Scientist: A glutamate sits beside an aspartate in an acidic loop of our target, the tRNA-splicing endonuclease of Pyrococcus furiosus. The binder is a nanobody, numbered sequentially along its chain rather than by an antibody scheme.

Target: MKTVIEFYLSGDRVYSEREKAINQLHINRGYGELKGKRLFLSLIEAAYLLEKGWIKVLDGERELSFYDVVSLGKKKDEDFDVKYLVYKDLRDRGYIVKSALKFGSHYRVYRKGAEHSDWLVWVVRESQKLSPNDITARARVAHGVRKTMVLAVVDEDGDVVYYKVEWTKF

Starting nanobody: EVQLVESGGGLVQPGGSLRLSCAASGFVFIFYSMSWVRQAPGKGLEWIGRINTDGSTNYNPSLKSLVTISRDNSKNTLYLQMNSLRAEDTATYYCARGRLYNGDLSYWGQGTTVTVSS

The two are predicted to dock like this:
Amino acid sequence: MKTVIEFYLSGDRVYSEREKAINQLHINRGYGELKGKRLFLSLIEAAYLLEKGWIKVLDGERELSFYDVVSLGKKKDEDFDVKYLVYKDLRDRGYIVKSALKFGSHYRVYRKGAEHSDWLVWVVRESQKLSPNDITARARVAHGVRKTMVLAVVDEDGDVVYYKVEWTKF
Amino acid sequence: EVQLVESGGGLVQPGGSLRLSCAASGFVFIFYSMSWVRQAPGKGLEWIGRINTDGSTNYNPSLKSLVTISRDNSKNTLYLQMNSLRAEDTATYYCARGRLYNGDLSYWGQGTTVTVSS
Repeated sequence: MKTVIEFYLSGDRVYSEREKAINQLHINRGYGELKGKRLFLSLIEAAYLLEKGWIKVLDGERELSFYDVVSLGKKKDEDFDVKYLVYKDLRDRGYIVKSALKFGSHYRVYRKGAEHSDWLVWVVRESQKLSPNDITARARVAHGVRKTMVLAVVDEDGDVVYYKVEWTKF
Repeated sequence: EVQLVESGGGLVQPGGSLRLSCAASGFVFIFYSMSWVRQAPGKGLEWIGRINTDGSTNYNPSLKSLVTISRDNSKNTLYLQMNSLRAEDTATYYCARGRLYNGDLSYWGQGTTVTVSS
């Protein structure tokens, strides 16, 4: 993209009413949620697009930096950093990444060119302790909606490793 | 590929001041604490200090009055300001990145050499 699109801070999200934002970011690239004439981005999405230099974010007349947006995100979510790293890794690889909150996961991810998402991604820190129920509950939901559960593990260096999680019939 | 590139070293007279820079790339700079470490010729590594993600600093007590660490998150750059330099400050100065979950040093630059001599 050659033109920087203005977005405005509204609570824990940003929005734009620009037709260019809707067409180039939402329709063409699967960013955000369109509600009426407004395209809303999460702070994760906003931080990513800021880092790419495709948008600017305004709070009134003040332009927010990437650091400002991340700081806002971290105030509400102590895991903002690892969620951002996974989001960025998947987007940089060319995947479309959307919220999977209603599936009990962090992201739903599309194969390149696909109409439907194939993966439900749960982001964890390498040091995080998980119960068997944390795994089985999420795997059950993914199976029920015919998607693959993926555990995205962020290590101490910020590198991400992905594990496909499926139960096995014997 | 994490890259840390130090610059600003060179020859400086005793009593002088010097500012070193460290250009960071290949990672999301603002998520990591950053440190300076030095090594005098024939000596071991000496930790100088750390700047955390919130901008707070922790210094080696023996160097605290002589150095200031800062970061510019918009330029992905770490700085070391050194004042009142003495011959004993002659060393190779390294920029290092902390791990995501703690301050353990995981990646190092190649260093920049500071020589304090008349």

How do they meet?

Colleague: The structures are predicted, and every change in binding is computed rather than measured. The nanobody's CDR3 engages that acidic pair, E156 and D157. In CDR1, V28, I30 and F31 lie against a helical patch of the target that includes F66, Y67, V70 and L85.

Scientist: What does V28F do to the nanobody?

Colleague: Predicted affinity falls. The ring keeps valine's contacts with target F66, L85 and K88 and adds E51 and Y84. Hydrogen bonds shift elsewhere, however, and binder R99 loses its salt bridge to target E156, so the bulk may disturb the overall fit.

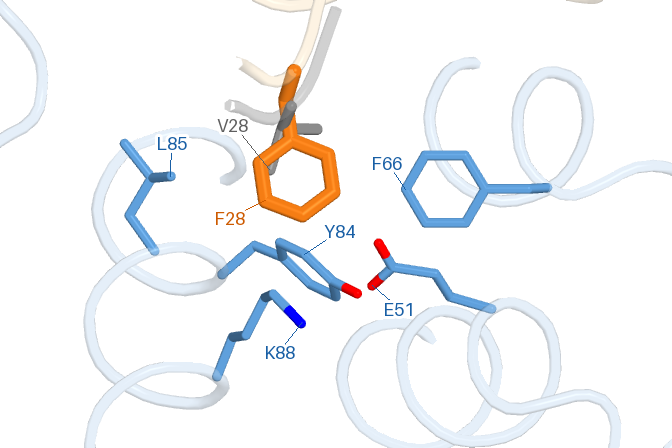
V28F is shown with the old side chain gray, the new one orange, and target E51, F66, Y84, L85 and K88 blue. In every panel, a dashed line is a polar contact in that particular model; the text counts only contacts that most of the models share.

Scientist: And S106W, in CDR3?

Colleague: The calculation strongly disfavors it. Serine hydrogen-bonds to target D157, whereas tryptophan cannot be placed reliably. There is probably too little room for it.

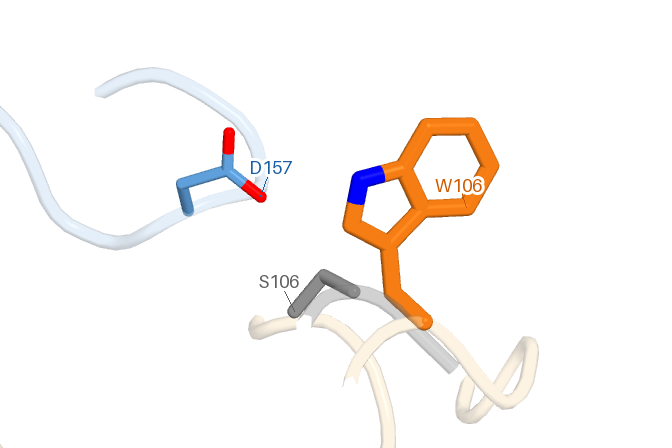
S106W is shown with target D157.

Scientist: How does I30M fare?

Colleague: It lowers predicted affinity. Methionine touches target F66, Y67 and V70 just as isoleucine does, so local contacts don't explain the drop. Farther off, binder R99 loses its salt bridge to target E156.

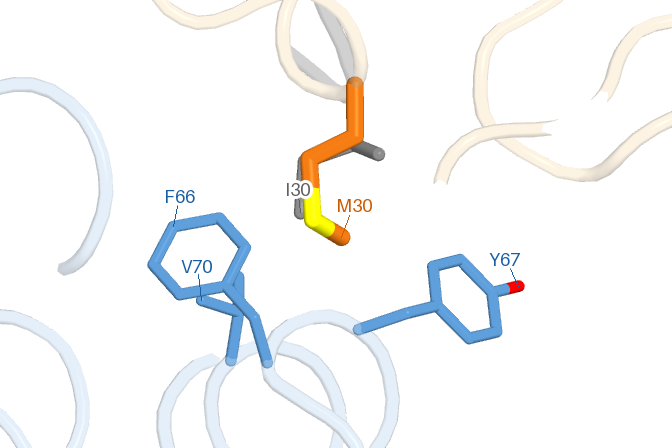
I30M appears beside target F66, Y67 and V70.

Scientist: What about I30L?

Colleague: The prediction is essentially unchanged. Leucine keeps target Y67 and V70 but lets go of F66, and binder V28 and L100 lose some packing. The swap seems tolerated, but isoleucine stays.

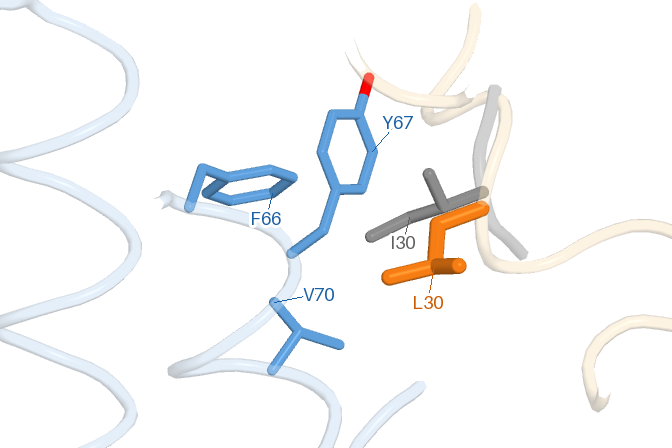
I30L appears beside target F66, Y67 and V70.

Scientist: Suppose CDR3 takes R99N+Y101H+N102H.

Colleague: That mutant is disfavored. N99 offers target E156 a hydrogen bond in place of arginine's salt bridges to the acidic pair. H101 keeps only target R125, losing tyrosine's packing on D155 and E156 and its bond to the V154 backbone. H102 finds no stable partner. Any of these mutations could be responsible.

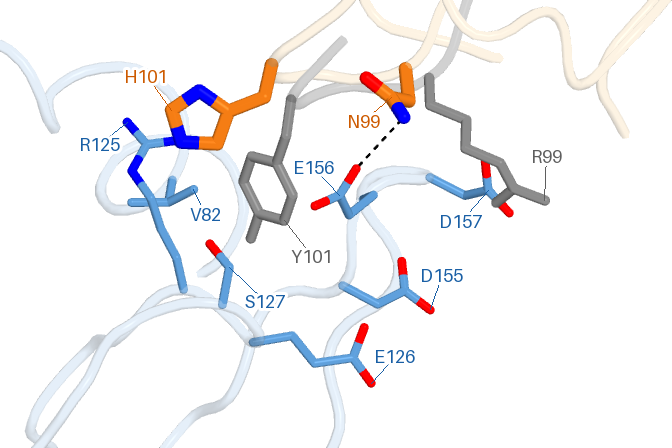
R99N+Y101H is shown with target residues including R125, D155, E156 and D157.

Scientist: And N102S alone?

Colleague: Predicted affinity rises, making this the best design so far. Asparagine only grazes target E156, while serine hydrogen-bonds to it through both backbone and side chain. A short hydroxyl group seems to suit the carboxylate, outweighing the loss of binder R99's salt bridge there and of binder L100's packing on target L85.

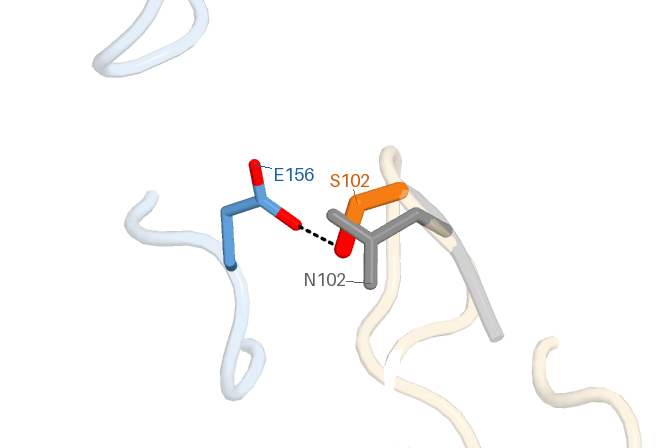
N102S is shown with target E156.

Scientist: With S102 carried forward, what comes of I30M+D54T+R97N?

Colleague: The calculation disfavors it. M30 keeps isoleucine's partners, T54 loses a marginal contact with target Y67, and N97 gives up arginine's salt bridge and hydrogen bond to target D157. Losing that charge pair plausibly hurts, but I30M is also disfavored alone.

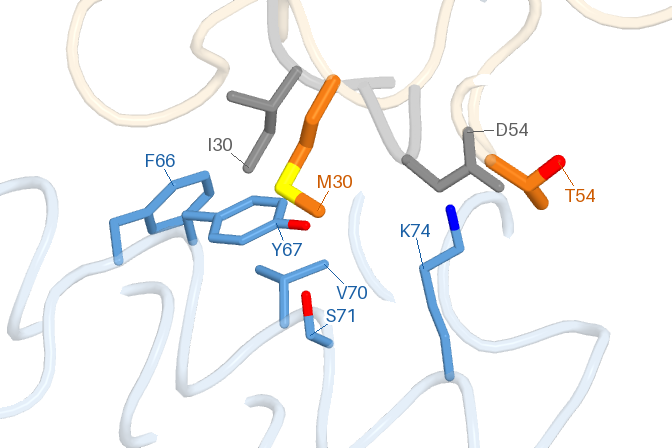
I30M+D54T appears with target F66, Y67, V70, S71 and K74.

Scientist: What happens with I30V?

Colleague: Predicted affinity holds about level, so I30 stays. Though smaller, valine still reaches target F66, Y67 and V70, and binder T53 gains a hydrogen bond to target K74.

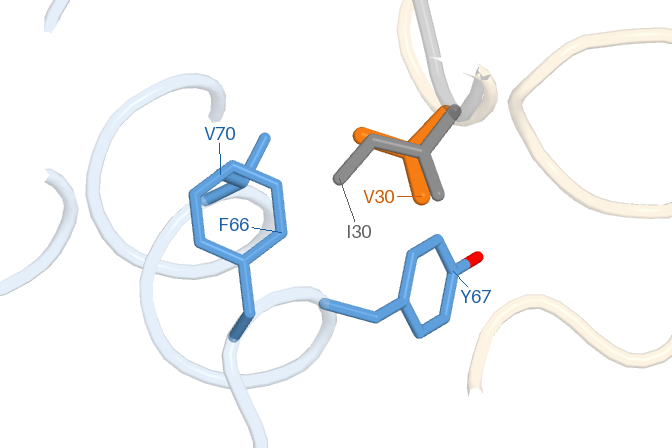
I30V is drawn with target F66, Y67 and V70.

Scientist: And D54Y, in CDR2?

Colleague: It is disfavored. Aspartate skims target Y67, and the much larger tyrosine only skims Y67 and K74. These contacts give no clear reason for the decline.

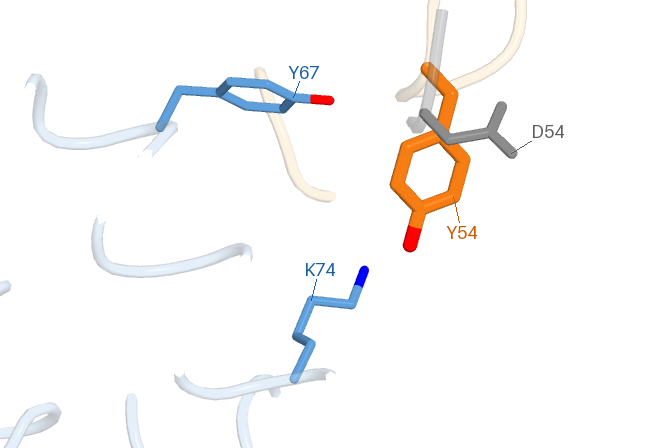
D54Y is drawn with target Y67 and K74.

Scientist: How about Y32F+R99G+Y101F?

Colleague: Predicted affinity rises slightly, and this becomes the best design so far. Y101 was by now packing only on target E156, while F101 also reaches V82, R125, V154 and D155. F32 trades a hydrogen bond for packing on target D157, and G99 surrenders arginine's salt bridge to it. The backbones of binder L100 and F101 gain bonds to target E156. The ring's broader contact may offset the losses, but no mutation can be credited separately.

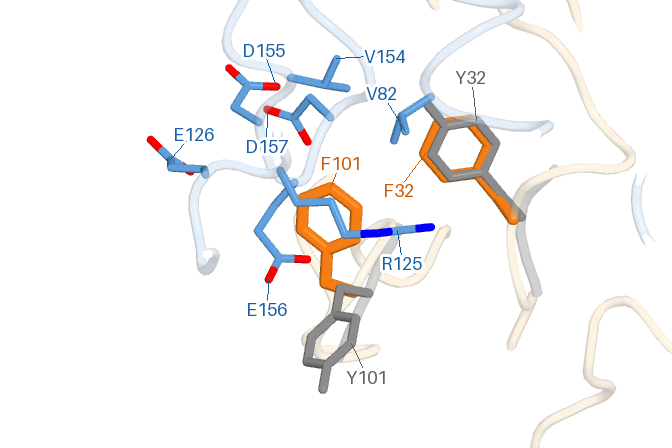
Y32F+Y101F is shown with target residues including V82, R125, E156 and D157.

Scientist: From there, what does F31M+G99R+F101Y do?

Colleague: The prediction hardly moves, and the mutant is not kept. R99 regains its salt bridge to target D157, and Y101 bonds to the target's V154 backbone. M31 lacks phenylalanine's contact with target L85, and binder L100 loses a bond to target E156. Gains and losses may cancel.

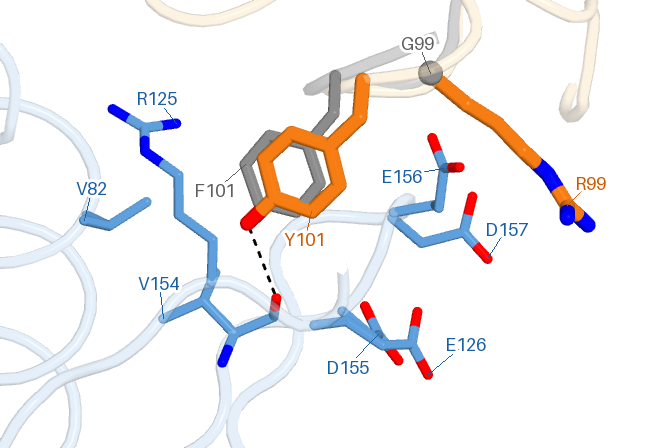
G99R+F101Y is shown with target residues including R125, V154, E156 and D157.

Scientist: And V28L+F31L+S102H?

Colleague: Predicted affinity falls. L28 exchanges target F66 for Y84, and L31 keeps target L85 but loses V70, D81 and Y84. H102 preserves serine's hydrogen bonds to target E156, while binder T53 gains bonds to target Y67 and K74. This mutant alone cannot tell us where the cost lies.

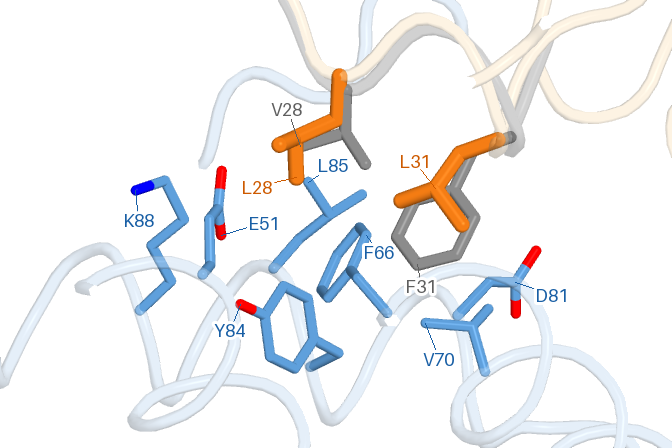
V28L+F31L appears with target residues including F66, Y84, L85 and K88.

Scientist: What about G99E?

Colleague: The calculation disfavors it. Glycine scarcely meets target E156, whereas glutamate brings a negative charge up against it. Repulsion is the likely cause, and binder S102 and S106 also lose hydrogen bonds to the acidic pair.

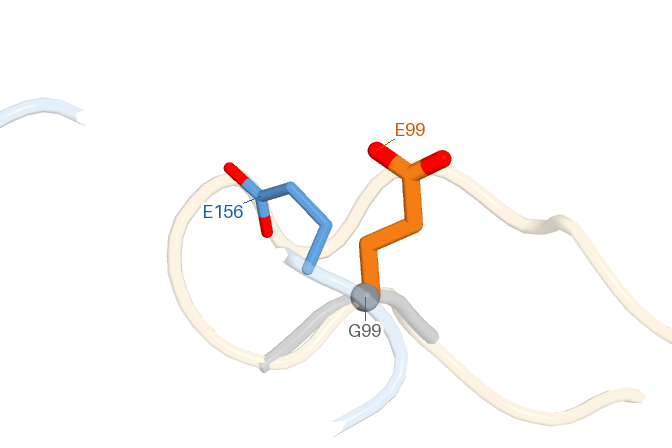
G99E is drawn with target E156.

Scientist: How does S102K come out?

Colleague: Lower in predicted affinity. Lysine keeps the backbone bond to target E156 and rests against it, but loses serine's side-chain bond and forms no salt bridge. An opposite charge nearby is apparently not enough.

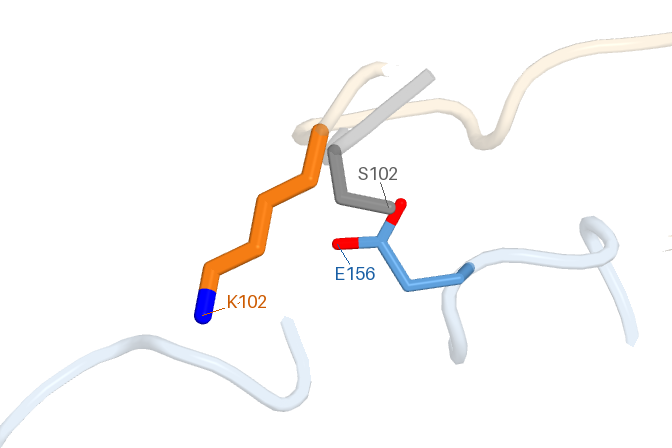
S102K is drawn with target E156.

Scientist: And F31L by itself?

Colleague: It is favored, giving a new best design so far. Leucine keeps target D81 and L85 and releases V70 and Y84, while binder T53 gains hydrogen bonds to target Y67 and K74. Leucine's shape may let CDR2 settle closer. This suggests that the earlier mutant containing F31L suffers from V28L, S102H or the combination.

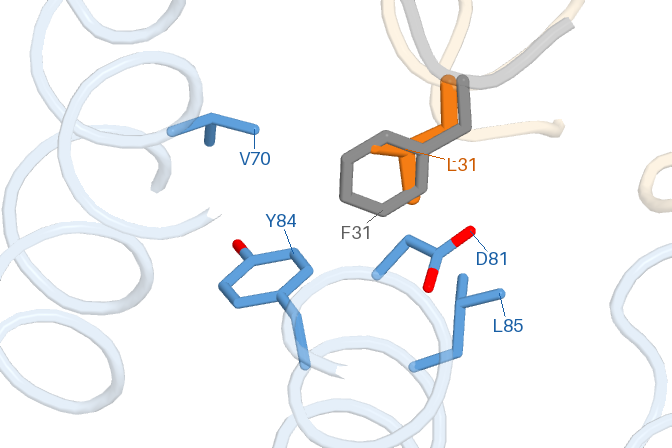
F31L appears with target V70, D81, Y84 and L85.

Scientist: With L31 in place, what does T53F do?

Colleague: Predicted affinity drops. Phenylalanine leans on target K74 but loses threonine's hydrogen bonds to it and to Y67. Binder framework residues N73, S74 and N76 pick up contacts with target Y67, which apparently do not compensate.

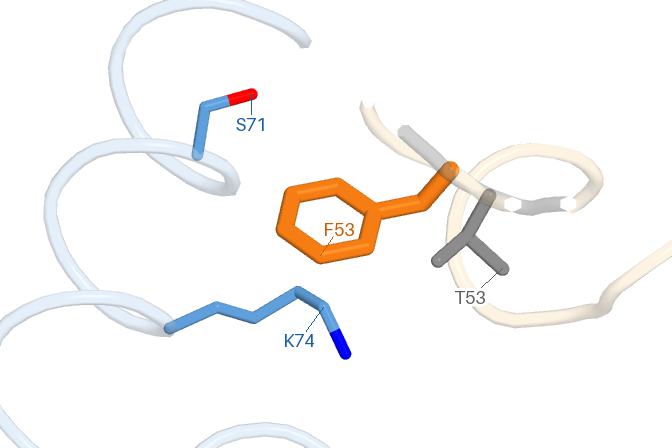
T53F is shown with target S71 and K74.

Scientist: And I30F?

Colleague: It is strongly disfavored. The ring meets target F66, Y67 and V70 as isoleucine does, but binder V28 loses target L85 and K88, and binder T53 loses its bond to target Y67. The bulk probably pushes neighboring residues away.

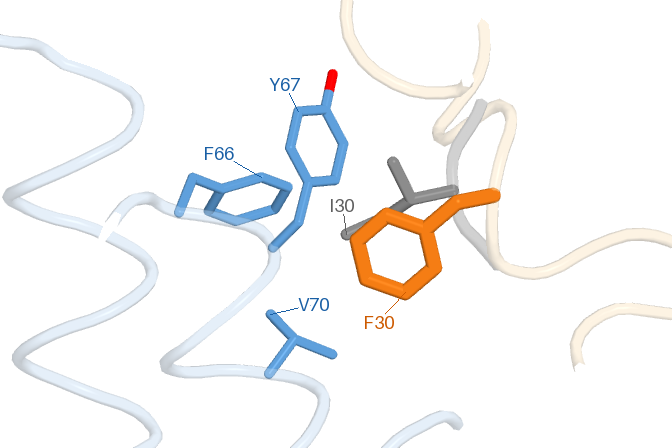
I30F is shown with target F66, Y67 and V70.

Scientist: Which design is best overall?

Colleague: The one carrying F31L+Y32F+R99G+Y101F+N102S. Its predicted affinity is far above that of the start, and its interface is modelled with confidence.

Final nanobody: EVQLVESGGGLVQPGGSLRLSCAASGFVFILFSMSWVRQAPGKGLEWIGRINTDGSTNYNPSLKSLVTISRDNSKNTLYLQMNSLRAEDTATYYCARGGLFSGDLSYWGQGTTVTVSS

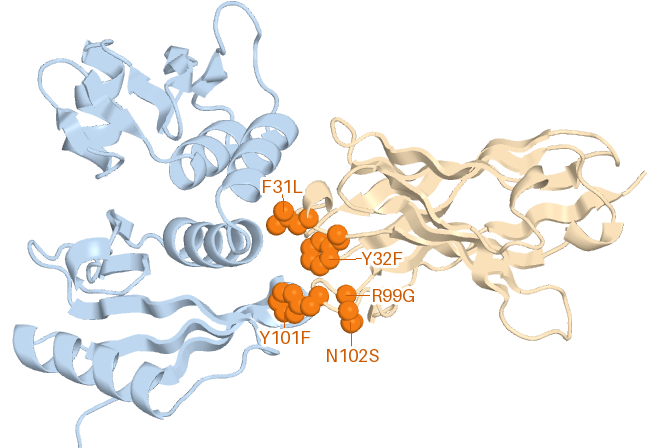
The final complex shows the target in pale blue and the binder in pale orange, with side chains that differ from the start as orange spheres.

Scientist: So what does this target want from a binder?

Colleague: At the acidic loop, the predictions favor well-placed hydrogen bonds. Binder S102 and the backbones of L100 and F101 engage target E156, while binder S106 and the positive R97 hold target D157. The binder's aromatic F32 and F101 add packing, though they arrive together with G99 and their separate worth is unknown.

On the helical patch, the predictions favor compact, branched hydrophobic side chains on the binder: valine at 28, isoleucine, valine or leucine at 30, and leucine at 31. Beside them, binder T53 supplies hydrogen bonds to target Y67 and K74.

The calculation disfavors the aromatic rings tried at binder positions 28, 53 and 54, and above all at 30 and 106. It also argues for avoiding methionine at 30, lysine at 102 and a negative charge at 99.